The target is a bacterial CHRD domain-containing protein, and the sequence used here may cover just one domain of it. The site combines a helical stretch near its N-terminus with a face of beta strands and the neighboring loops.

Target sequence: MRTMIKLIALSGLILALGPGLQDAAFADLETYTATLSGAQEVPPAATPATGTASIVVDTDLLEGYWNLSFSGLTGSQTGAHFHNAPSGINGGVVFGLPLGSPVNGVWTMTAVQYGELAAGNIYVNVHSTTFAGGEIRGQFTLDSVVEAESESFGAVKSLFR

The starting binder is a 63-residue minibinder that meets the site with two helices: KKKKKELKKAIKRFIKMIKQIIKMMIKQMKGATPKQAEKIFENYQEMILRHAERFYERYIKKQ

In silico complex, binder last:
């Protein structure tokens, strides 16, 4: 089983990098990104900590492959979550994240949750012993949709020299 | 027939998702130190394997 999964992942990587299957007829993929800072917490947290996160969404399956990376927390991490609220307002947890940095996972969202993500009403935050309510926070905003090829073909080729 | 066509669509979508994951990895690696880049690469490798596992469970295991 694990060998088959690695072969599928390797095959997908090879096909994704080569000439071949290009098709705009499939459902859209959307990429959302967030930049985390203490200034975005409510109330604002005075911290040098920063972070970045992304979610790559299959809009047909409502599956989001997410990642989170951060550094500089002023206390030990106690949690990380996705929350539902607009910027400037605190909201309830919609998805719990594992401790650590970097981390990744999959969020299978409801249609309502996807609507909130698309509306800019999903944020990620990281909690610490210094800031129990959250030390750094960022709203997810749409970065790109399907058919966004690399900025240039030359830049992609240079990765494989 | 219909299953074969559905699988072809799933493979194409799987490849498109891999492309987006790699694009995000490249973006996150900009300005990273070699040590940071190693951890970023490992994190995205796990994401790709996770996506492949879900593809296998959804489209391969049931066959």
């Amino acid at each position: 089983m694990r060998t088959m999964i690695k072969l599928i992942a390797l095959s997908g990587l090879i096909l994704a990098l080569g000439p071949g299957l290009q098709d705009a007829a499939f459902a859209d993929l959307e990429t959302y990104t967030a930049t985390l800072s203490g200034a975005q917490e409510v109330p604002p947290a005075a911290t040098p900590a920063t972070g970045t996160a992304s979610i790559v969404v299959d809009t047909d399956l409502l599956e989001g492959y997410w990642n989170l990376s951060f550094s500089g927390l002023t206390g030990s991490q106690t949690g990380a979550h996705f929350h539902n609220a607009p910027s400037g307002i605190n909201g309830g947890v919609v998805f719990g994240l594992p401790l650590g940095s970097p981390v990744n996972g999959v969020w299978t969202m409801t249609a309502v949750q996807y609507g909130e993500l698309a509306a800019g009403n999903i944020y990620v935050n990281v909690h610490s012993t210094t800031f129990a309510g959250g030390e750094i926070r960022g709203q997810f905003t749409l970065d790109s949709v399907v058919e966004a090829e690399s900025e240039s073909f030359g830049a992609v080729k240079s990765l494989f020299r | 027939k219909k299953k074969k066509k559905e699988l072809k669509k799933a493979i194409k979508r799987f490849i498109k998702m891999i492309k987006q994951i790699i694009k995000m990895m490249i973006k996150q690696m900009k300005g990273a130190t070699p040590k940071q880049a190693e951890k970023i690469f490992e994190n995205y490798q796990e994401m790709i394997l996770r996506h492949a596992e879900r593809f296998y469970e959804r489209y391969i295991k049931k066959q």

All structures and binding outcomes here come from calculation, not experiment. Each design is compared with the parent, the best design up to that point. Residues written like Y65 belong to the target, and binder residues are given by position.

## Design 1: positions 23 and 50

The swaps are K to F at position 23, which has no steady target contact, and R to L at position 50, which hydrogen-bonds to N104 and rests on G105 and V106. Predicted affinity is about unchanged, and the parent stays. The phenylalanine reaches S152 and the leucine lies against Y65, G105 and V106. This packing may offset the lost hydrogen bonds from position 50 to N104 and position 28 to N67.

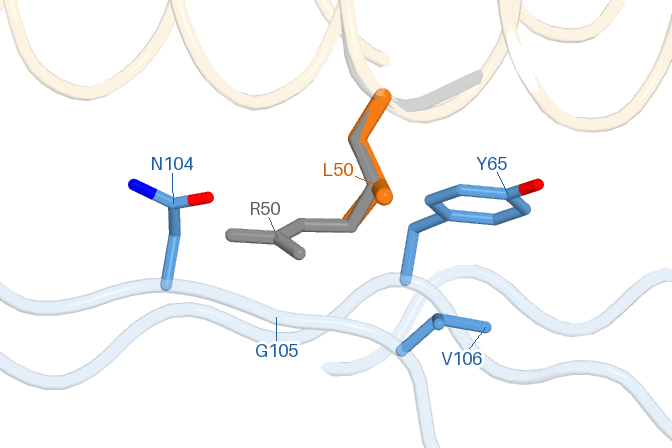
R to L at position 50 near Y65, N104, G105 and V106, with the old side chain gray, the new one orange and target residues blue. Here and below, any dashes link polar atoms that lie close in one sampled model; only those that persist from model to model count as bonds in the text.

## Design 2: positions 23 and 24

K to P at position 23 is paired with M to F at position 24, where the methionine contacts T31. The design scores far below the parent, with no reliable binding pose. Proline lacks the backbone NH a helix needs and may disrupt helix 1, though the bulky phenylalanine could also contribute.

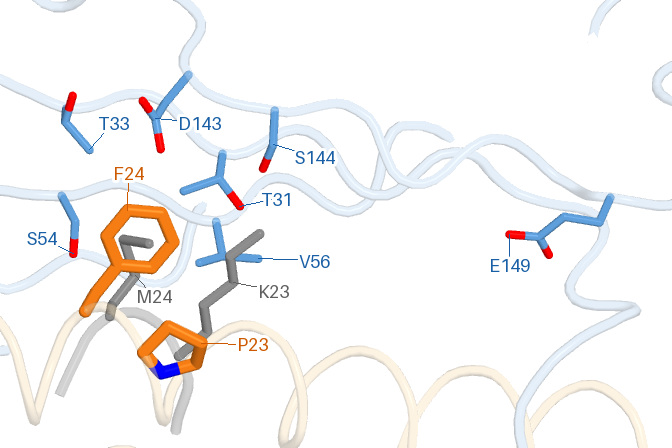
K to P at position 23 and M to F at position 24, near T31, S54 and D143.

## Design 3: positions 13 and 44

R to Y at position 13 replaces a salt bridge partner of D58, and Y to R at position 44 replaces a hydrogen-bond partner of N67. The calculation strongly disfavors the pair and cannot place the binder with confidence. Losing a positive charge beside D58 and D60 is one plausible cause.

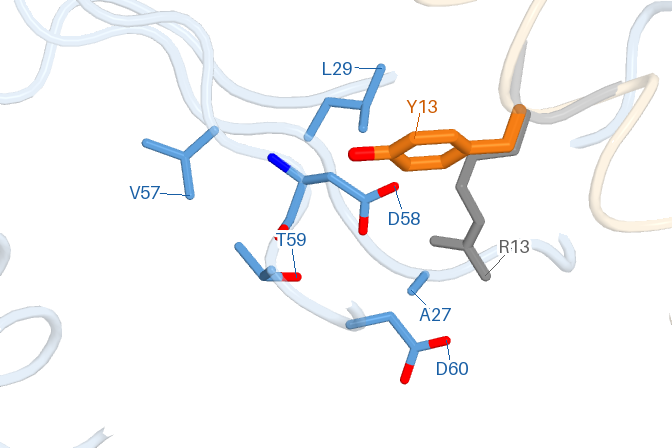
R to Y at position 13, laid onto the parent's pose near A27, D58 and D60.

## Design 4: positions 43 and 44

This design has N to E at position 43, which hydrogen-bonds to N104, and Y to E at position 44, which contacts N67. Predicted affinity is much lower, and the pose is uncertain. Adjacent negative charges may suit this neutral polar patch poorly, and glutamate cannot donate hydrogen bonds as asparagine does.

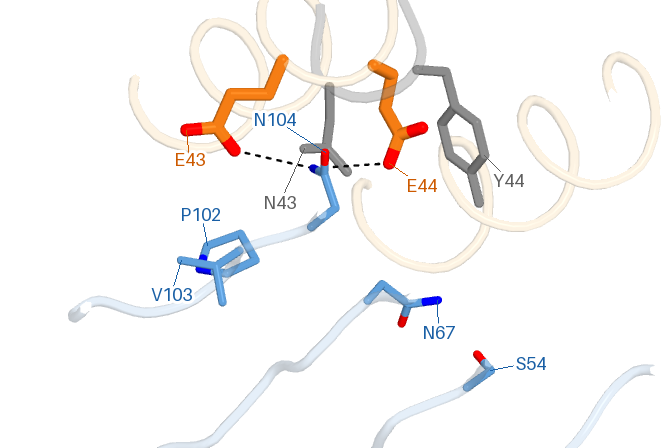
N to E at position 43 and Y to E at position 44, near N67, P102 and N104.

## Design 5: positions 47 and 54

The swaps are M to L at position 47 and R to I at position 54. The methionine sits on Y65 and N104, while the arginine pairs with E63, hydrogen-bonds to Y65 and T108, and packs against Y65 and V106. The predicted effect is positive, and this design becomes the parent.

Leucine adds contact with G105, isoleucine keeps Y65 and V106, and binder position 21 now meets Y65. Compact hydrophobic side chains seem to suit this surface well enough to outweigh the arginine's polar bonds, though neither swap is tested alone.

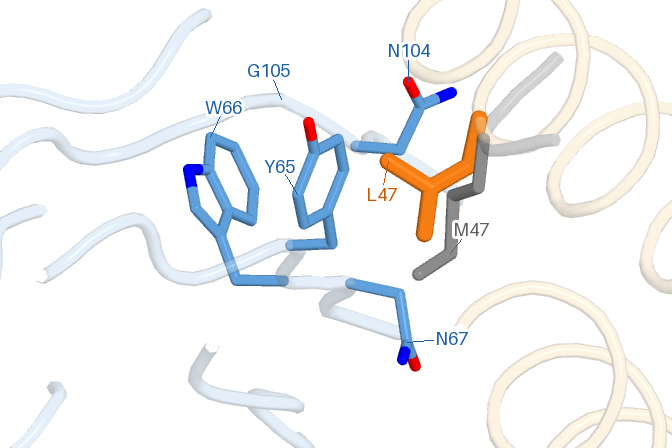
M to L at position 47, near Y65, N104 and G105.

## Design 6: positions 13 and 27

R to K at position 13 comes with K to R at position 27. In the parent, position 13 bridges to D28 and D58 and bonds to the D28 backbone, and position 27 pairs with D143. This design scores above the parent and replaces it.

The lysine pairs with D58 and D60 and touches D28 and L29, while the arginine keeps D143. Position 21 leaves Y65. Both charges are preserved, so the gain may reflect a better fit to the acidic residues at either site.

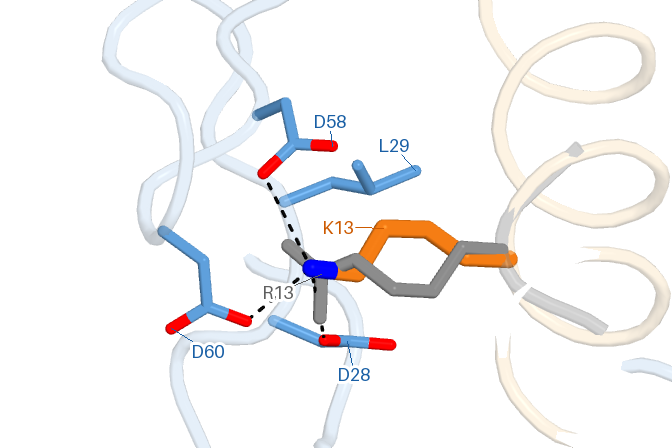
R to K at position 13 near D28, L29, D58 and D60, with the old binder laid onto the new pose.

## Design 7: positions 47 and 49

L to D at position 47 alters the contact with Y65, N104 and G105, and L to H at position 49 alters the contact with K6. By the model, this design is far less likely to bind, and no dependable pose emerges. Burying a carboxylate against Y65 is probably costly, although the histidine may share the blame.

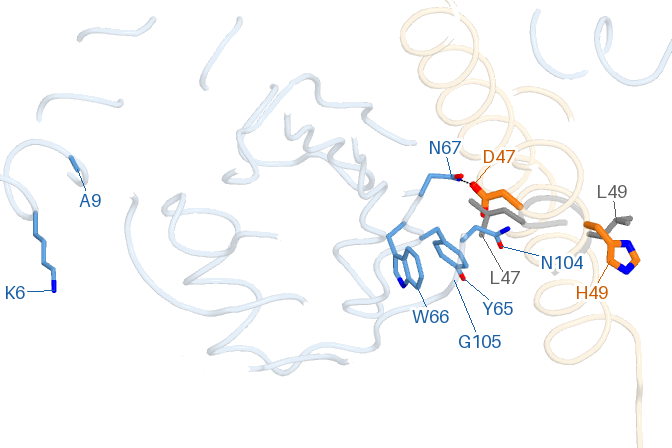
L to D at position 47 and L to H at position 49, near K6, Y65 and N104.

## Design 8: positions 20 and 27

The swaps are Q to R at position 20, which bonds to T31 and lies on V56 and V146, and R to K at position 27, the partner of D143. Predicted affinity falls sharply, leaving the pose unresolved. Earlier parents carry lysine at 27, so suspicion falls on position 20, where a long charged side chain may fit badly between the valines.

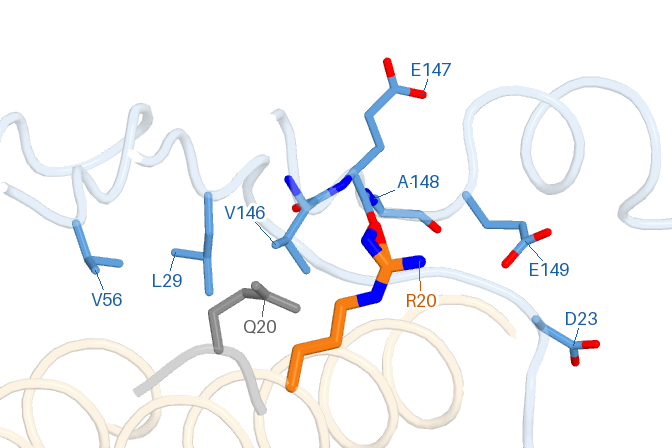
Q to R at position 20, near L29, V56 and V146.

## Design 9: positions 12 and 16

Both swaps are K to R. Position 12 pairs with E149, and position 16 pairs with D28, bonds to the E147 backbone and touches V146 and E149. The design scores level with the parent, which is retained.

The pose shifts: position 12 only brushes E149, and position 16 keeps D28 and V146 but loses E147. New contacts, from position 13 to the D28 backbone and position 21 to V56, may compensate.

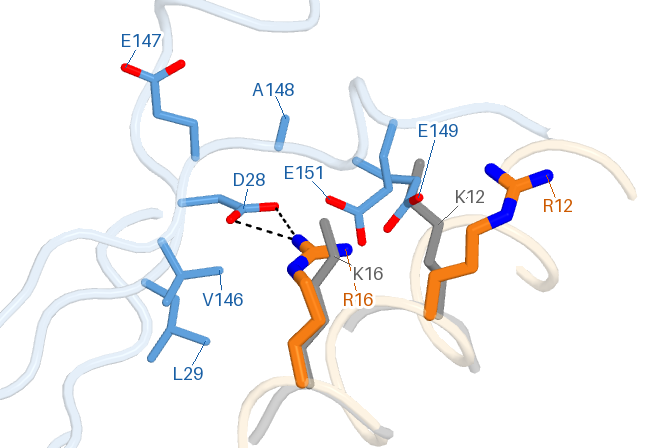
K to R at positions 12 and 16, near D28, V146 and E149.

## Design 10: positions 12 and 28

K to R at position 12, the partner of E149, now accompanies Q to M at position 28, which hydrogen-bonds to T52 and N67 and touches S69. The predicted effect is strongly negative. The arginine only grazes Q22, and the methionine rests on T52 without hydrogen bonds. Since design 9 tolerates the arginine, losing the glutamine's amide is the likelier cause.

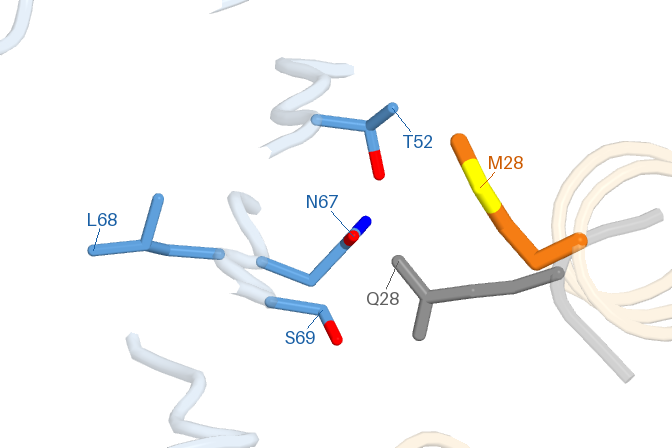
Q to M at position 28, near T52, N67 and S69.

## Design 11: positions 53 and 58

E to V at position 53 changes a contact with I5, and R to V at position 58 changes a residue that lies on L61 and pairs with E63. The design scores well below the parent and has no trustworthy pose. Valine cannot form the salt bridge, and its low helix propensity may weaken helix 2.

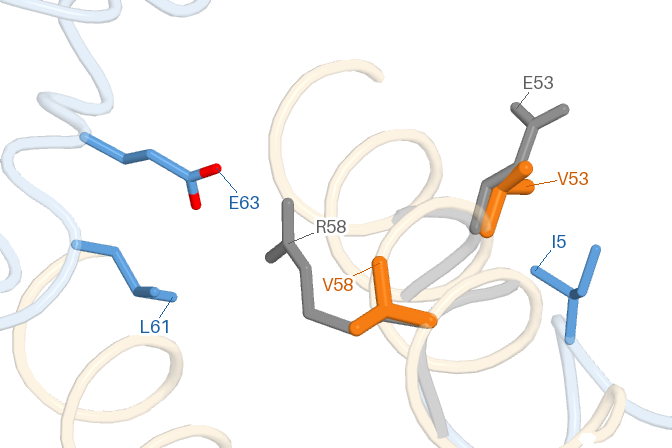
E to V at position 53 and R to V at position 58, laid onto the parent's pose near I5, L61 and E63.

## Design 12: positions 16 and 58

K to W at position 16 and R to W at position 58 replace the partners of D28 and E63, respectively. The pair is heavily disfavored by the calculation, which finds no convincing placement. Large neutral rings probably make poor substitutes for positive charges beside these acidic residues.

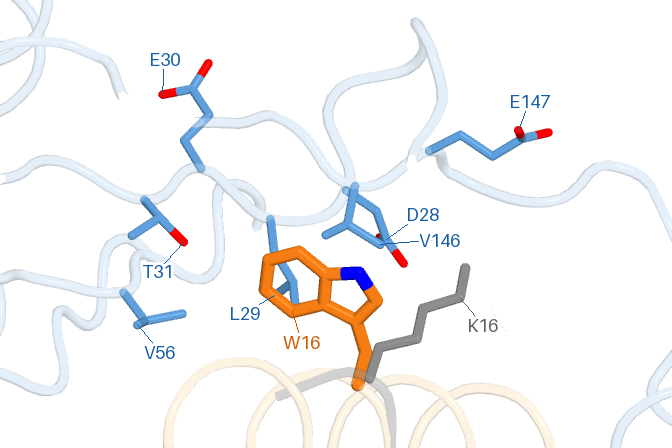
K to W at position 16, laid onto the parent's pose near D28, V146 and E147.

## Design 13: positions 36 and 59

The swaps are Q to N at position 36 and Y to D at position 59, which only skim S71 and L61, respectively. Predicted affinity is far lower. Neither new residue holds a steady contact, and position 28 loses a hydrogen bond to T52. These small contact changes do not readily explain so large a drop.

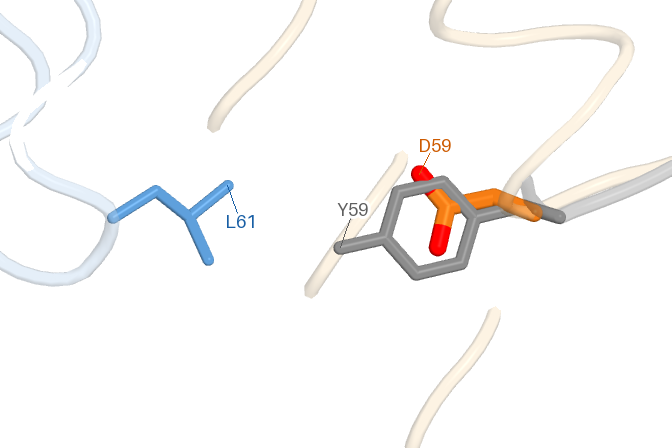
Y to D at position 59, near L61.

## Design 14: positions 8 and 47

K to M at position 8, which has no lasting target contact, joins L to Y at position 47, which covers Y65, N104 and G105. The model rates binding much less likely.

The methionine stays clear of the target, while the tyrosine bonds to the Y65 backbone and extends to W66 and N67. The pose shifts, with position 43 losing V103 and position 17 losing D58. The ring may be too large for the space.

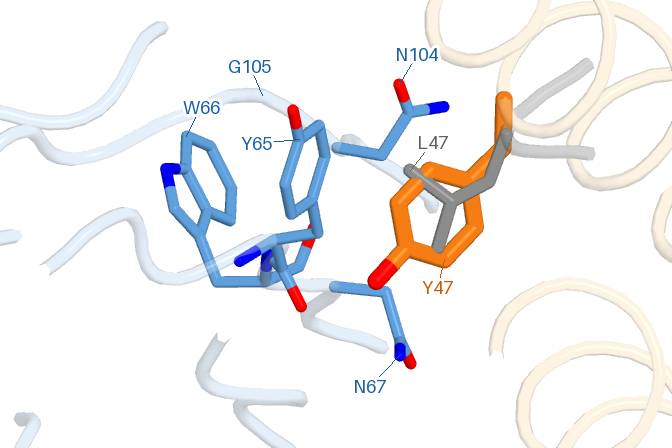
L to Y at position 47, near Y65, W66, N67 and N104.

## Design 15: positions 43 and 58

N to V at position 43 replaces a residue hydrogen-bonded to N104 and the V103 backbone, and R to K at position 58 replaces the partner of E63. The predicted effect is large and negative, with the pose left in doubt. Lysine preserves the charge, so valine's lack of side-chain hydrogen bonds seems the likelier problem.

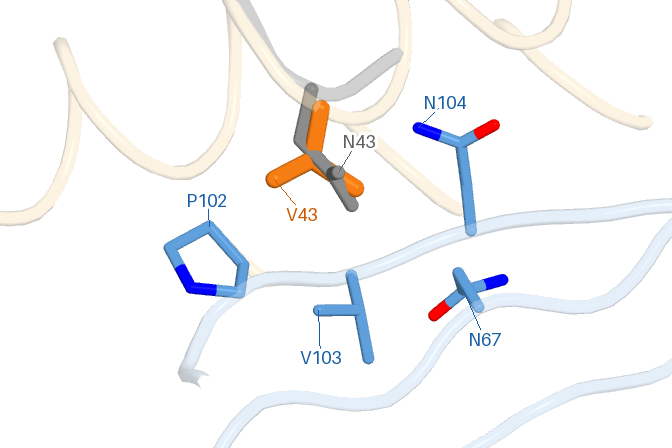
N to V at position 43, laid onto the parent's pose near P102, V103 and N104.

## Design 16: positions 8 and 16

This design combines K to R at position 8, away from the interface, with K to L at position 16, which engages D28 and the E147 backbone. It scores far below the parent and yields no credible pose. Leucine can make neither polar interaction, again suggesting that position 16 needs a positive charge.

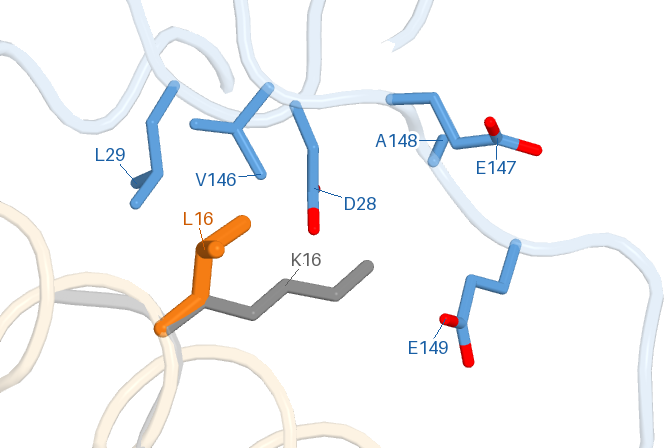
K to L at position 16, laid onto the parent's pose near D28, V146 and E147.

## Design 17: positions 23 and 43

K to R at position 23, which grazes S144, is paired with N to Y at position 43, which binds along P102, V103 and N104. Predicted affinity is much lower, and the binder has no settled placement. Tyrosine is probably too large to reproduce the asparagine's short-range hydrogen bonds.

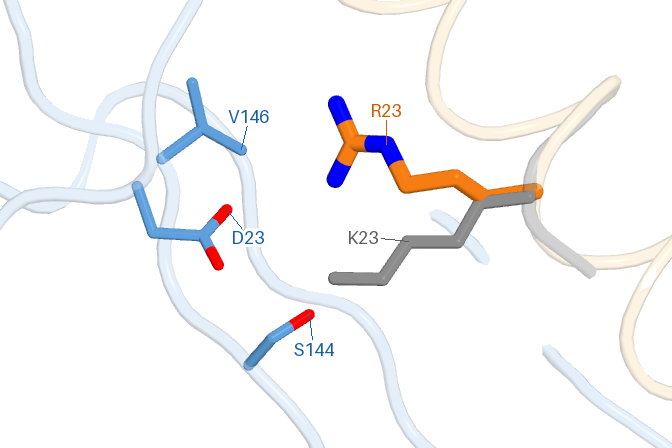
K to R at position 23, laid onto the parent's pose near D23, S144 and V146.

## Design 18: positions 44 and 50

The swaps are Y to N at position 44, which bonds to and rests on N67, and R to K at position 50, which bonds to N104 and touches G105 and V106. The calculation favors this design, making it the new parent.

The asparagine hardly reaches N67, so the tyrosine's contact appears dispensable. The lysine gives up its packing but hydrogen-bonds to both the backbone and side chain of N104. That may help, although the two swaps cannot be separated.

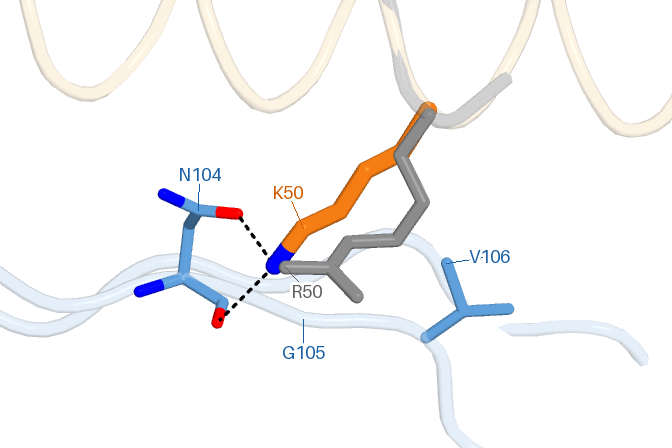
R to K at position 50, near N104, G105 and V106.

## Design 19: positions 24 and 28

M to N at position 24 changes the contact with T31 and S54, and Q to M at position 28 changes the hydrogen-bond partner of T52 and N67. Predicted affinity drops steeply. The asparagine keeps only S54, the methionine merely touches N67, and positions 12 and 16 lose their bonds to E149 and E147. As in design 10, the missing glutamine amide is a likely contributor.

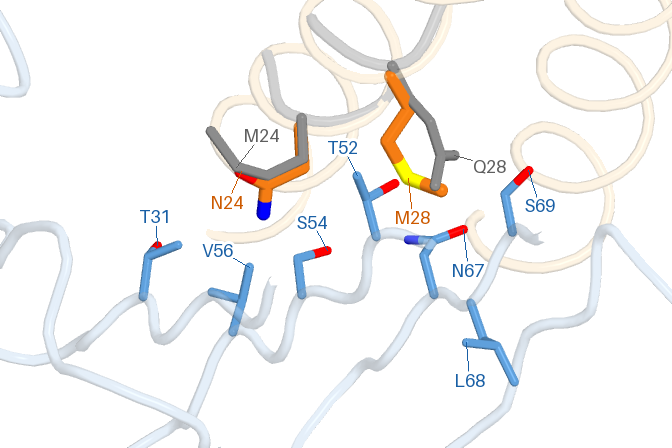
M to N at position 24 and Q to M at position 28, near T31, T52, S54 and N67.

## What the predictions favor

The best design overall is design 18, which carries the swaps from designs 5, 6 and 18. It scores far above the starting binder, and its interface is predicted with confidence.

Final sequence: KKKKKELKKAIKKFIKMIKQIIKMMIRQMKGATPKQAEKIFENNQELILKHAEIFYERYIKKQ

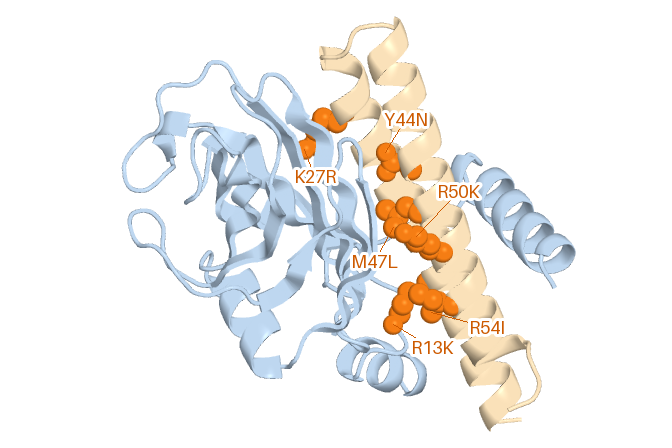
The final complex, with the target pale blue, the binder pale orange and side chains that differ from the start as orange spheres.

The predictions favor hydrophobic packing bordered by specific polar contacts. Binder positions 14, 15, 18, 22, 52 and 56 cover the target's N-terminal helical stretch, although no swap tests them. On the strand face, methionines at 17 and 24 provide packing, and aliphatic residues at 47 and 54 suit the surface around Y65.

The calculations also favor keeping amides at position 20 for T31, position 28 for T52 and N67, and position 43 for V103 and N104, with lysine at 50 also reaching N104. Positive charges at 12, 13, 16, 27 and 58 face acidic partners: E149, D58 and D60, D28, D143 and E63, respectively.

Designs fare poorly in the model when they replace those amides, remove the charge at 13, 16 or 58, put aspartate or tyrosine at 47, or introduce proline into helix 1. Because every design changes two positions, these preferences remain inferences about the individual residues.